Researcher: A tyrosine on one of the target's helices stands out at this site. The target is a DUF1456 domain-containing protein from Gallibacterium anatis, and the binder is a nanobody.

Target sequence: MSYKKTKNEIFGSLLFLTDIVYNEEILIDLLHQAGYENITKSKIRNWRKKDSGSFVPDFVLEVLLTFLFNLKKKNREKFSVLEVSEKSLD

Starting design: EVQLVESGGGVVQPGGSLRLSCAASGFTISSYPMYWYRQAAGIERELIATILRAGYTWYVDSVKGRFTISRDNSENTMYLQMNSLRAEDTGLYYCARPADPSSEDFYWGQGTLVTVSS

How do they meet?

Modeller: Every structure and outcome here is a model's prediction, not an experimental finding. That tyrosine is target Tyr22, surrounded by binder Pro33 and Tyr35 from CDR1 and by several CDR3 residues. CDR2 meets target Asp19, Asn23, Glu25 and Asp29, along with the hydrophobic Ile26, Phe67 and Leu71. Each trial mutates the best design so far, which is the reference.

Researcher: Evaluate how D100S, in CDR3, affects the starting design.

Modeller: It is predicted to match the reference. Binder Asp100 hydrogen-bonds to target Tyr22 through its backbone, and serine does the same, so the side chain seems to matter little. The mutation is not kept.

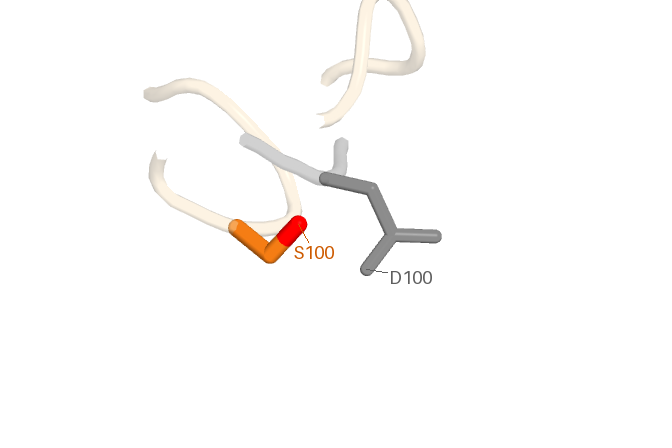
Close-up of D100S, with the old side chain gray and the new one orange; target residues, blue in these close-ups, are too distant to appear here. Throughout, dashed lines are the polar contacts of just the one model drawn; the description keeps to bonds found in a majority of the models.

Researcher: Which better describes A54L, in CDR2: a stronger binder than the reference, or a weaker one?

Modeller: A stronger one, by prediction. Binder Ala54 rests against target Leu71, and the longer leucine also reaches target Lys72, plausibly burying more nonpolar surface. Elsewhere, binder Arg53 gains a hydrogen bond to the backbone of target Phe16, and binder Pro101 settles against that residue. The A54L design becomes the reference.

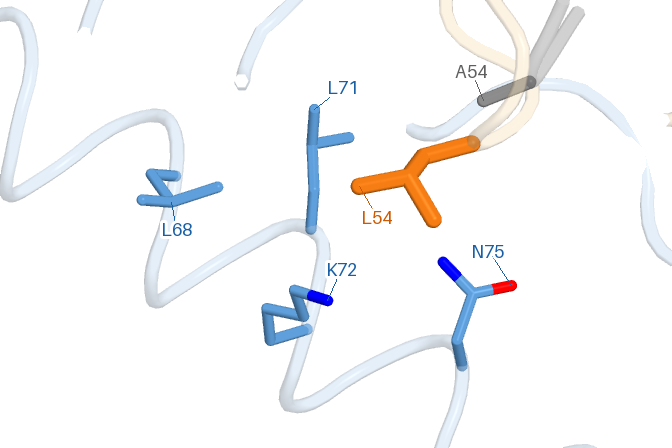
A54L beside target Leu68, Leu71, Lys72 and Asn75.

Researcher: With Leu54 in the binder, does D100S impair binding?

Modeller: No, predicted binding is left intact. This time binder Ser100 only grazes target Tyr22, without the backbone hydrogen bond, and binder Phe106 stops packing against that tyrosine. Both contacts appear dispensable. The reference keeps Asp100.

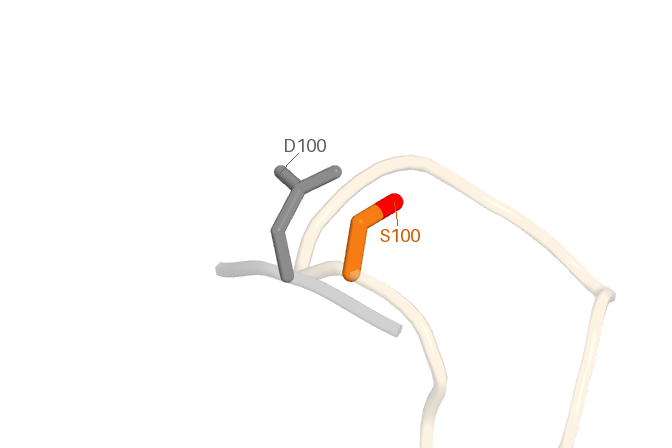
D100S, with no target residue near enough to be drawn.

Researcher: Is the variant with D100L and S103I, both in CDR3, better, worse or the same?

Modeller: About the same in the predictions. Binder Leu100 trades the backbone hydrogen bond to target Tyr22 for packing. Binder Ser103 hardly reaches that tyrosine, whereas isoleucine lies against target Phe16, Val21 and Tyr22. However, binder Pro101 loses target Phe16 and binder Phe106 loses target Tyr22, so gains and losses may cancel. Neither mutation is kept.

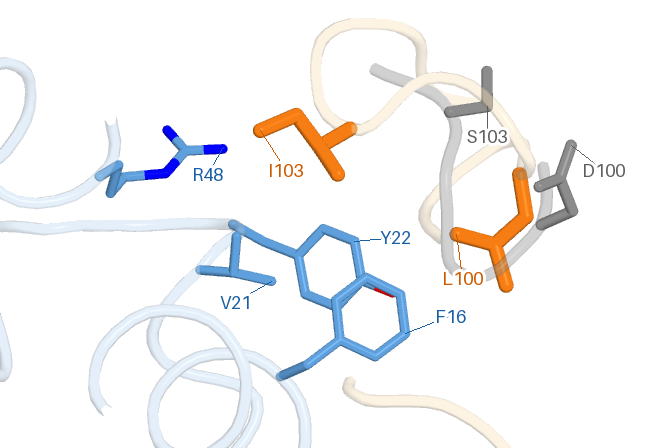
S103I and D100L with target Phe16, Val21, Tyr22 and Arg48.

Researcher: What consequence does L52N, in CDR2, have for binding?

Modeller: Predicted binding becomes much weaker. Binder Leu52 sits against target Asp19, Ile26 and Phe67. With asparagine there is no reliable bound arrangement to inspect, but its amide may be costly to bury beside the hydrophobic members of that group. The reference stands.

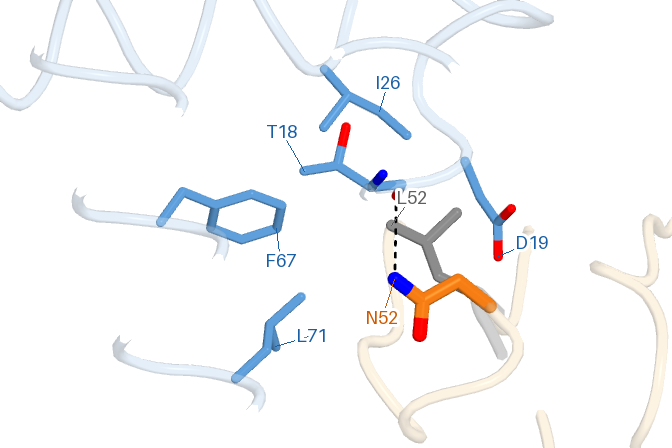
L52N with target Thr18, Asp19, Ile26, Phe67 and Leu71.

Researcher: Evaluate P33L in CDR1 together with T50S in CDR2.

Modeller: The pair is predicted to fall far below the reference. Binder Pro33 normally fits against target Asp19 and Tyr22, while binder Thr50 hydrogen-bonds to target Asn23. The variant cannot be placed with confidence. Leucine may crowd the proline's space, and serine keeps a hydroxyl but lacks the methyl that may orient it. The blame cannot be divided, and both are dropped.

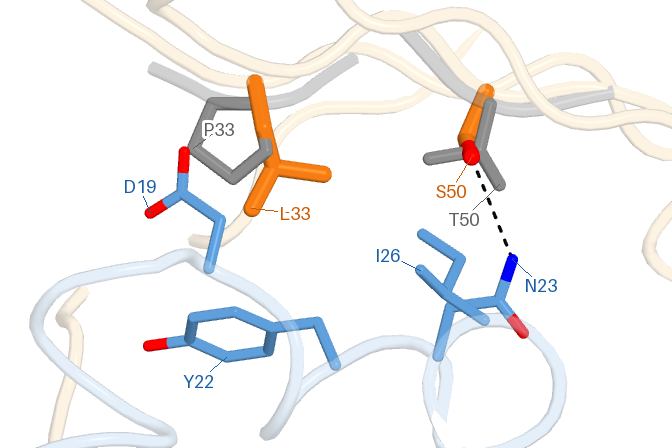
P33L and T50S with target Asp19, Tyr22, Asn23 and Ile26.

Researcher: Does Y56R, in CDR2, make a stronger binder or a weaker one?

Modeller: A much weaker one, as modelled. Binder Tyr56 covers target Ile26, Phe67 and Leu71. Arginine lies against target Phe67 and Asn70, hydrogen-bonding to Asn70 and the Phe67 backbone, but the binder shifts. Its Thr50 loses the bond to target Asn23, and its Leu52 and Leu54 leave target Ile26 and Leu71, respectively. Binder Trp58 gains packing against target Asp29, while binder Asp61 comes close to that like charge. The new bonds apparently cannot replace an aromatic ring on a hydrophobic patch. Tyrosine stays.

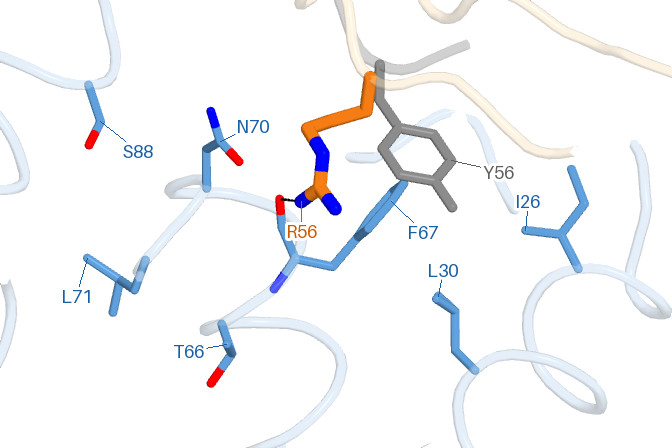
Y56R with target residues including Ile26, Phe67, Asn70 and Leu71.

Researcher: Does F106Y, in CDR3, impair binding?

Modeller: Yes, predicted binding is impaired. Binder Phe106 leans on target Tyr22, which the new tyrosine only brushes. That packing disappears harmlessly in earlier trials, so the contacts alone do not explain this result. The added hydroxyl may be poorly accommodated. The mutation is dropped.

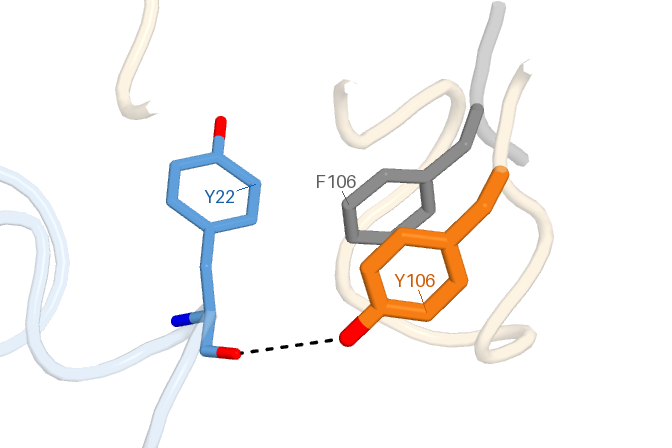
F106Y beside target Tyr22.

Researcher: Is W58Y, in CDR2, better, worse or the same as the reference?

Modeller: Worse, by prediction. Binder Trp58 spreads across target Asn23, Glu25 and Ile26 and hydrogen-bonds to target Asp29. Tyrosine retains only Ile26. Binder Leu47, in the framework, also loses target Asn23, and binder Phe106 loses target Tyr22. The indole probably suits this spot by combining a broad face with a well-placed hydrogen-bond donor. Tryptophan stays.

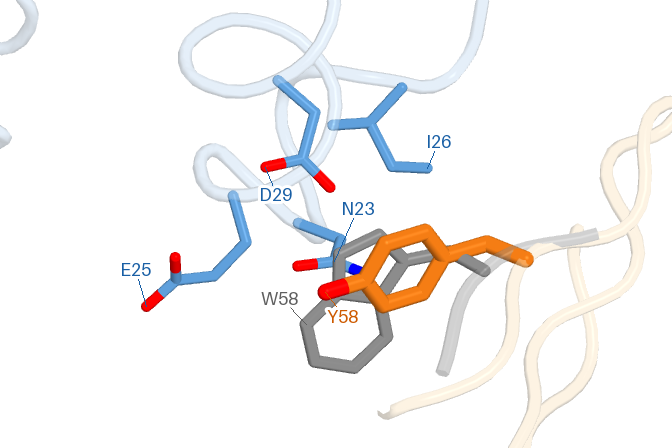
W58Y with target Asn23, Glu25, Ile26 and Asp29.

Researcher: What does T50Y do to binding?

Modeller: Binding is expected to become far weaker. Binder Thr50 offers a short hydroxyl-bearing side chain to target Asn23, and the tyrosine variant has no dependable pose. Tyrosine carries its hydroxyl much farther out, on a ring that probably does not fit here. The reference is unchanged.

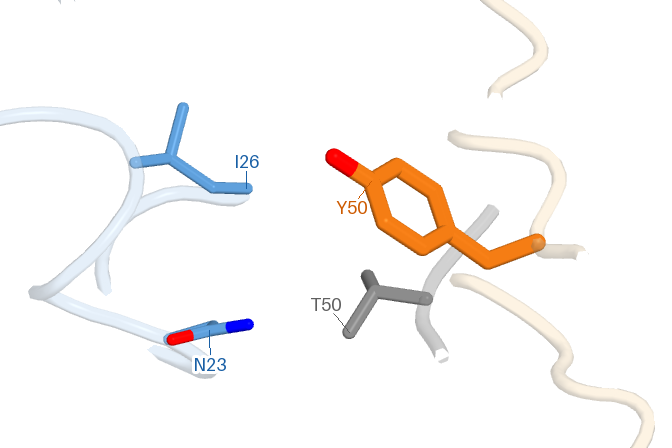
T50Y with target Asn23 and Ile26.

Researcher: Evaluate R53K with W58F, both in CDR2, against the reference.

Modeller: The pair is predicted to do far worse, with no trustworthy placement on the target. Binder Arg53 holds target Asp19 through a salt bridge, packing and a backbone hydrogen bond, and also bonds to the backbone of target Phe16. Lysine keeps the charge but lacks the branched guanidinium group. Phenylalanine cannot supply the bond from binder Trp58 to target Asp29. Either could be responsible, and neither is kept.

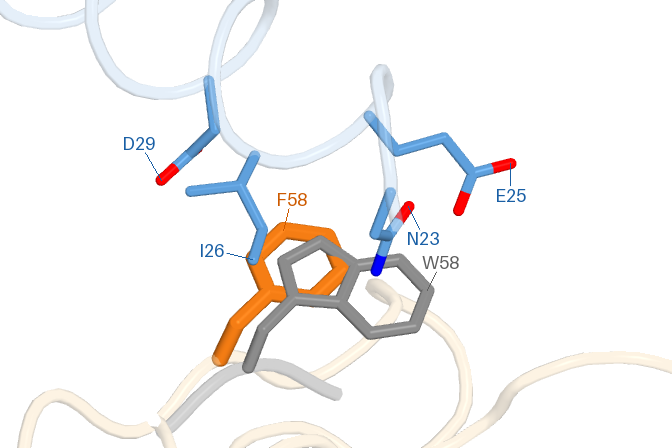
W58F with target Asn23, Glu25, Ile26 and Asp29.

Researcher: Which better describes Y35Q, in CDR1: a stronger binder than the reference, or a weaker one?

Modeller: A stronger one in the predictions. Binder Tyr35 packs against target Tyr22, whereas glutamine hydrogen-bonds to that residue's backbone. A slimmer, flexible amide may satisfy a backbone polar group that the ring does not. Y35Q joins A54L in the new reference.

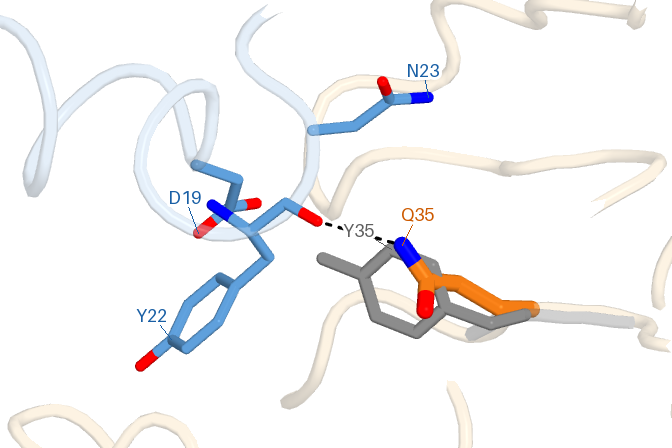
Y35Q with target Asp19, Tyr22 and Asn23.

Researcher: Does L52T in CDR2, together with A99V in CDR3, impair binding?

Modeller: No, the pair improves predicted binding. Binder Thr52 keeps leucine's contact with target Asp19 but gives up target Ile26 and Phe67. Being shorter than asparagine, it may avoid burying a polar group against them. Binder Ala99 has no consistent contact, and valine just skims target Tyr22, while binder Pro101 gains target Val21. Valine may help position CDR3, but the contacts do not clearly explain the gain, and neither mutation can take the credit alone. Both enter the reference.

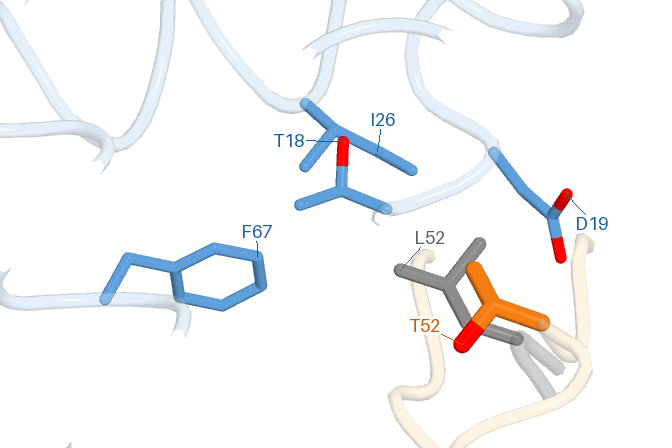
L52T with target Thr18, Asp19, Ile26 and Phe67.

Researcher: Is L54Y better, worse or the same?

Modeller: Worse, as computed. In this reference, binder Leu54 rests on target Leu71 and hydrogen-bonds through its backbone to target Asn75. Tyrosine keeps both interactions, so the contacts leave the loss unexplained. A rigid, larger ring may simply fit less well. Leucine stays.

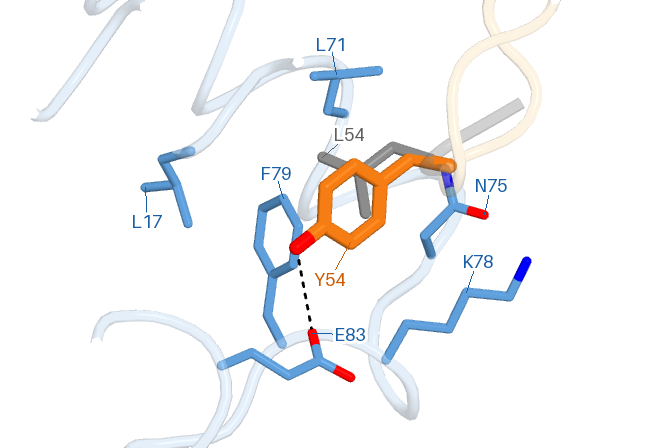
L54Y, with the old binder laid onto the new pose, near target Leu17, Leu71, Asn75, Lys78, Phe79 and Glu83.

Researcher: What consequence does L54V have?

Modeller: Predicted binding becomes much weaker. Binder Val54 scarcely reaches target Leu71 and Asn75, losing leucine's packing and backbone hydrogen bond. Valine is shorter and branches next to the backbone, which suggests that reach and shape matter here as well as hydrophobicity. It is not kept.

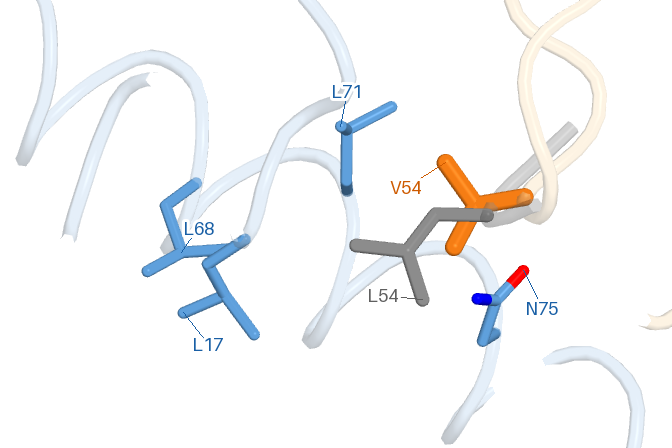
L54V with target Leu17, Leu68, Leu71 and Asn75.

Researcher: Evaluate W58Y combined with the CDR3 mutation P98V.

Modeller: It is predicted to underperform the reference by a wide margin, and no convincing complex emerges. Binder Pro98 normally sits against target Tyr22, and valine may change both that fit and the loop's shape. W58Y alone is already unfavorable on an earlier reference, so the share due to P98V is uncertain. Both are dropped.

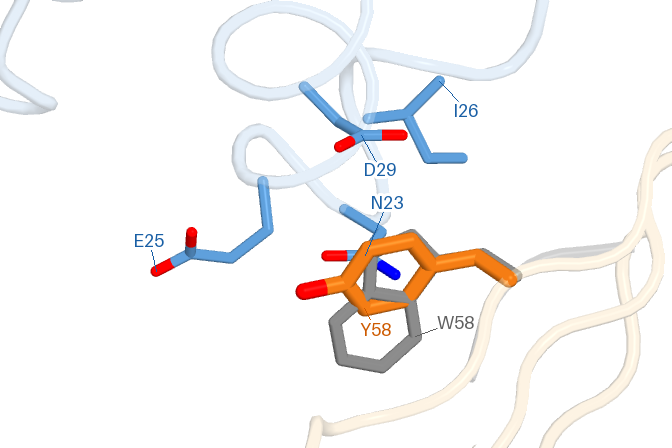
W58Y beside target Asn23, Glu25, Ile26 and Asp29.

Researcher: Is the variant with R53S and L54I a stronger binder or a weaker one?

Modeller: A far weaker one, by prediction. Binder Ser53 hydrogen-bonds to target Asp19 through both backbone and side chain, but arginine's salt bridge, its packing and its bond to target Phe16 are gone. Binder Ile54 touches target Thr18 and Leu71 but loses the bond to target Asn75. Either the missing charge or isoleucine's valine-like branching could contribute. The reference stands.

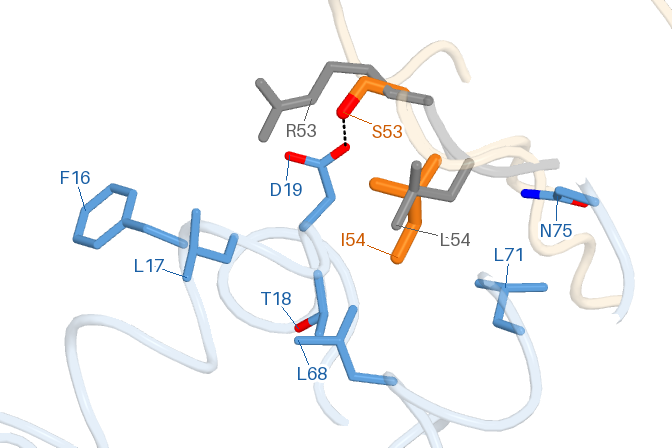
L54I and R53S with target residues including Phe16, Thr18, Asp19, Leu71 and Asn75.

Researcher: Does P33N with Q35Y, both in CDR1, impair binding?

Modeller: Yes, predicted binding is severely impaired, and the binder's position becomes uncertain. Asparagine replaces the compact proline against target Asp19 and Tyr22, and restoring tyrosine removes the amide that bonds to the Tyr22 backbone. Undoing a favorable mutation probably costs something, but the effects are not separated. Neither is kept.

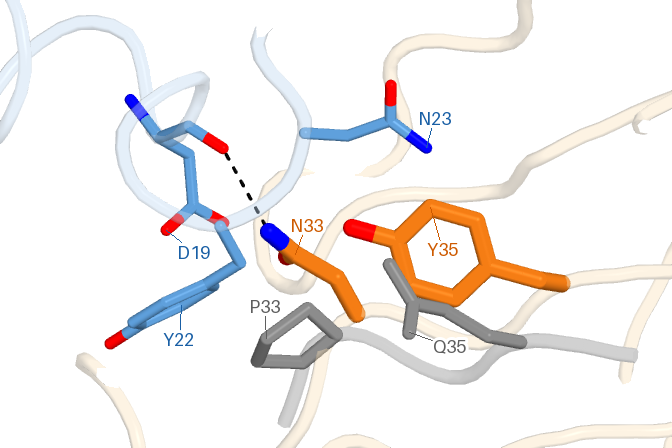
P33N and Q35Y with target Asp19, Tyr22 and Asn23.

Researcher: Which design comes out best overall?

Modeller: The one carrying Y35Q, L52T, A54L and A99V. It is predicted to bind far better than the starting design, and its interface is modelled with confidence.

Final design: EVQLVESGGGVVQPGGSLRLSCAASGFTISSYPMQWYRQAAGIERELIATITRLGYTWYVDSVKGRFTISRDNSENTMYLQMNSLRAEDTGLYYCARPVDPSSEDFYWGQGTLVTVSS

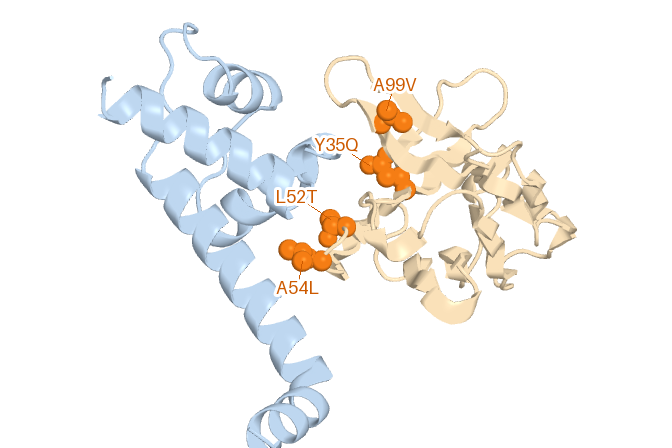
The whole final complex, with the target pale blue, the binder pale orange and the side chains that differ from the start as orange spheres.

Researcher: What does this target want from a binder?

Modeller: The predictions favor an interface carried largely by CDR2. Binder Arg53 supplies positive charge for target Asp19, Leu54 reaches target Leu71, Tyr56 lays a ring over the hydrophobic patch around target Phe67, and Trp58 spans the neighboring surface while bonding to target Asp29. The binder's small, polar Thr50 suits target Asn23. Around target Tyr22, the predictions favor binder Gln35 for the backbone and retain the compact Pro33, Pro98 and Pro101, although no trial isolates those prolines. Binder Thr52 and Val99 are favored as a pair.

In the binder, the predictions argue against tyrosine at 50, 54, 58 or 106, asparagine at 52, valine at 54 and arginine at 56. Position 100 is tolerant, but adding hydrophobic bulk there and at 103 brings no predicted gain.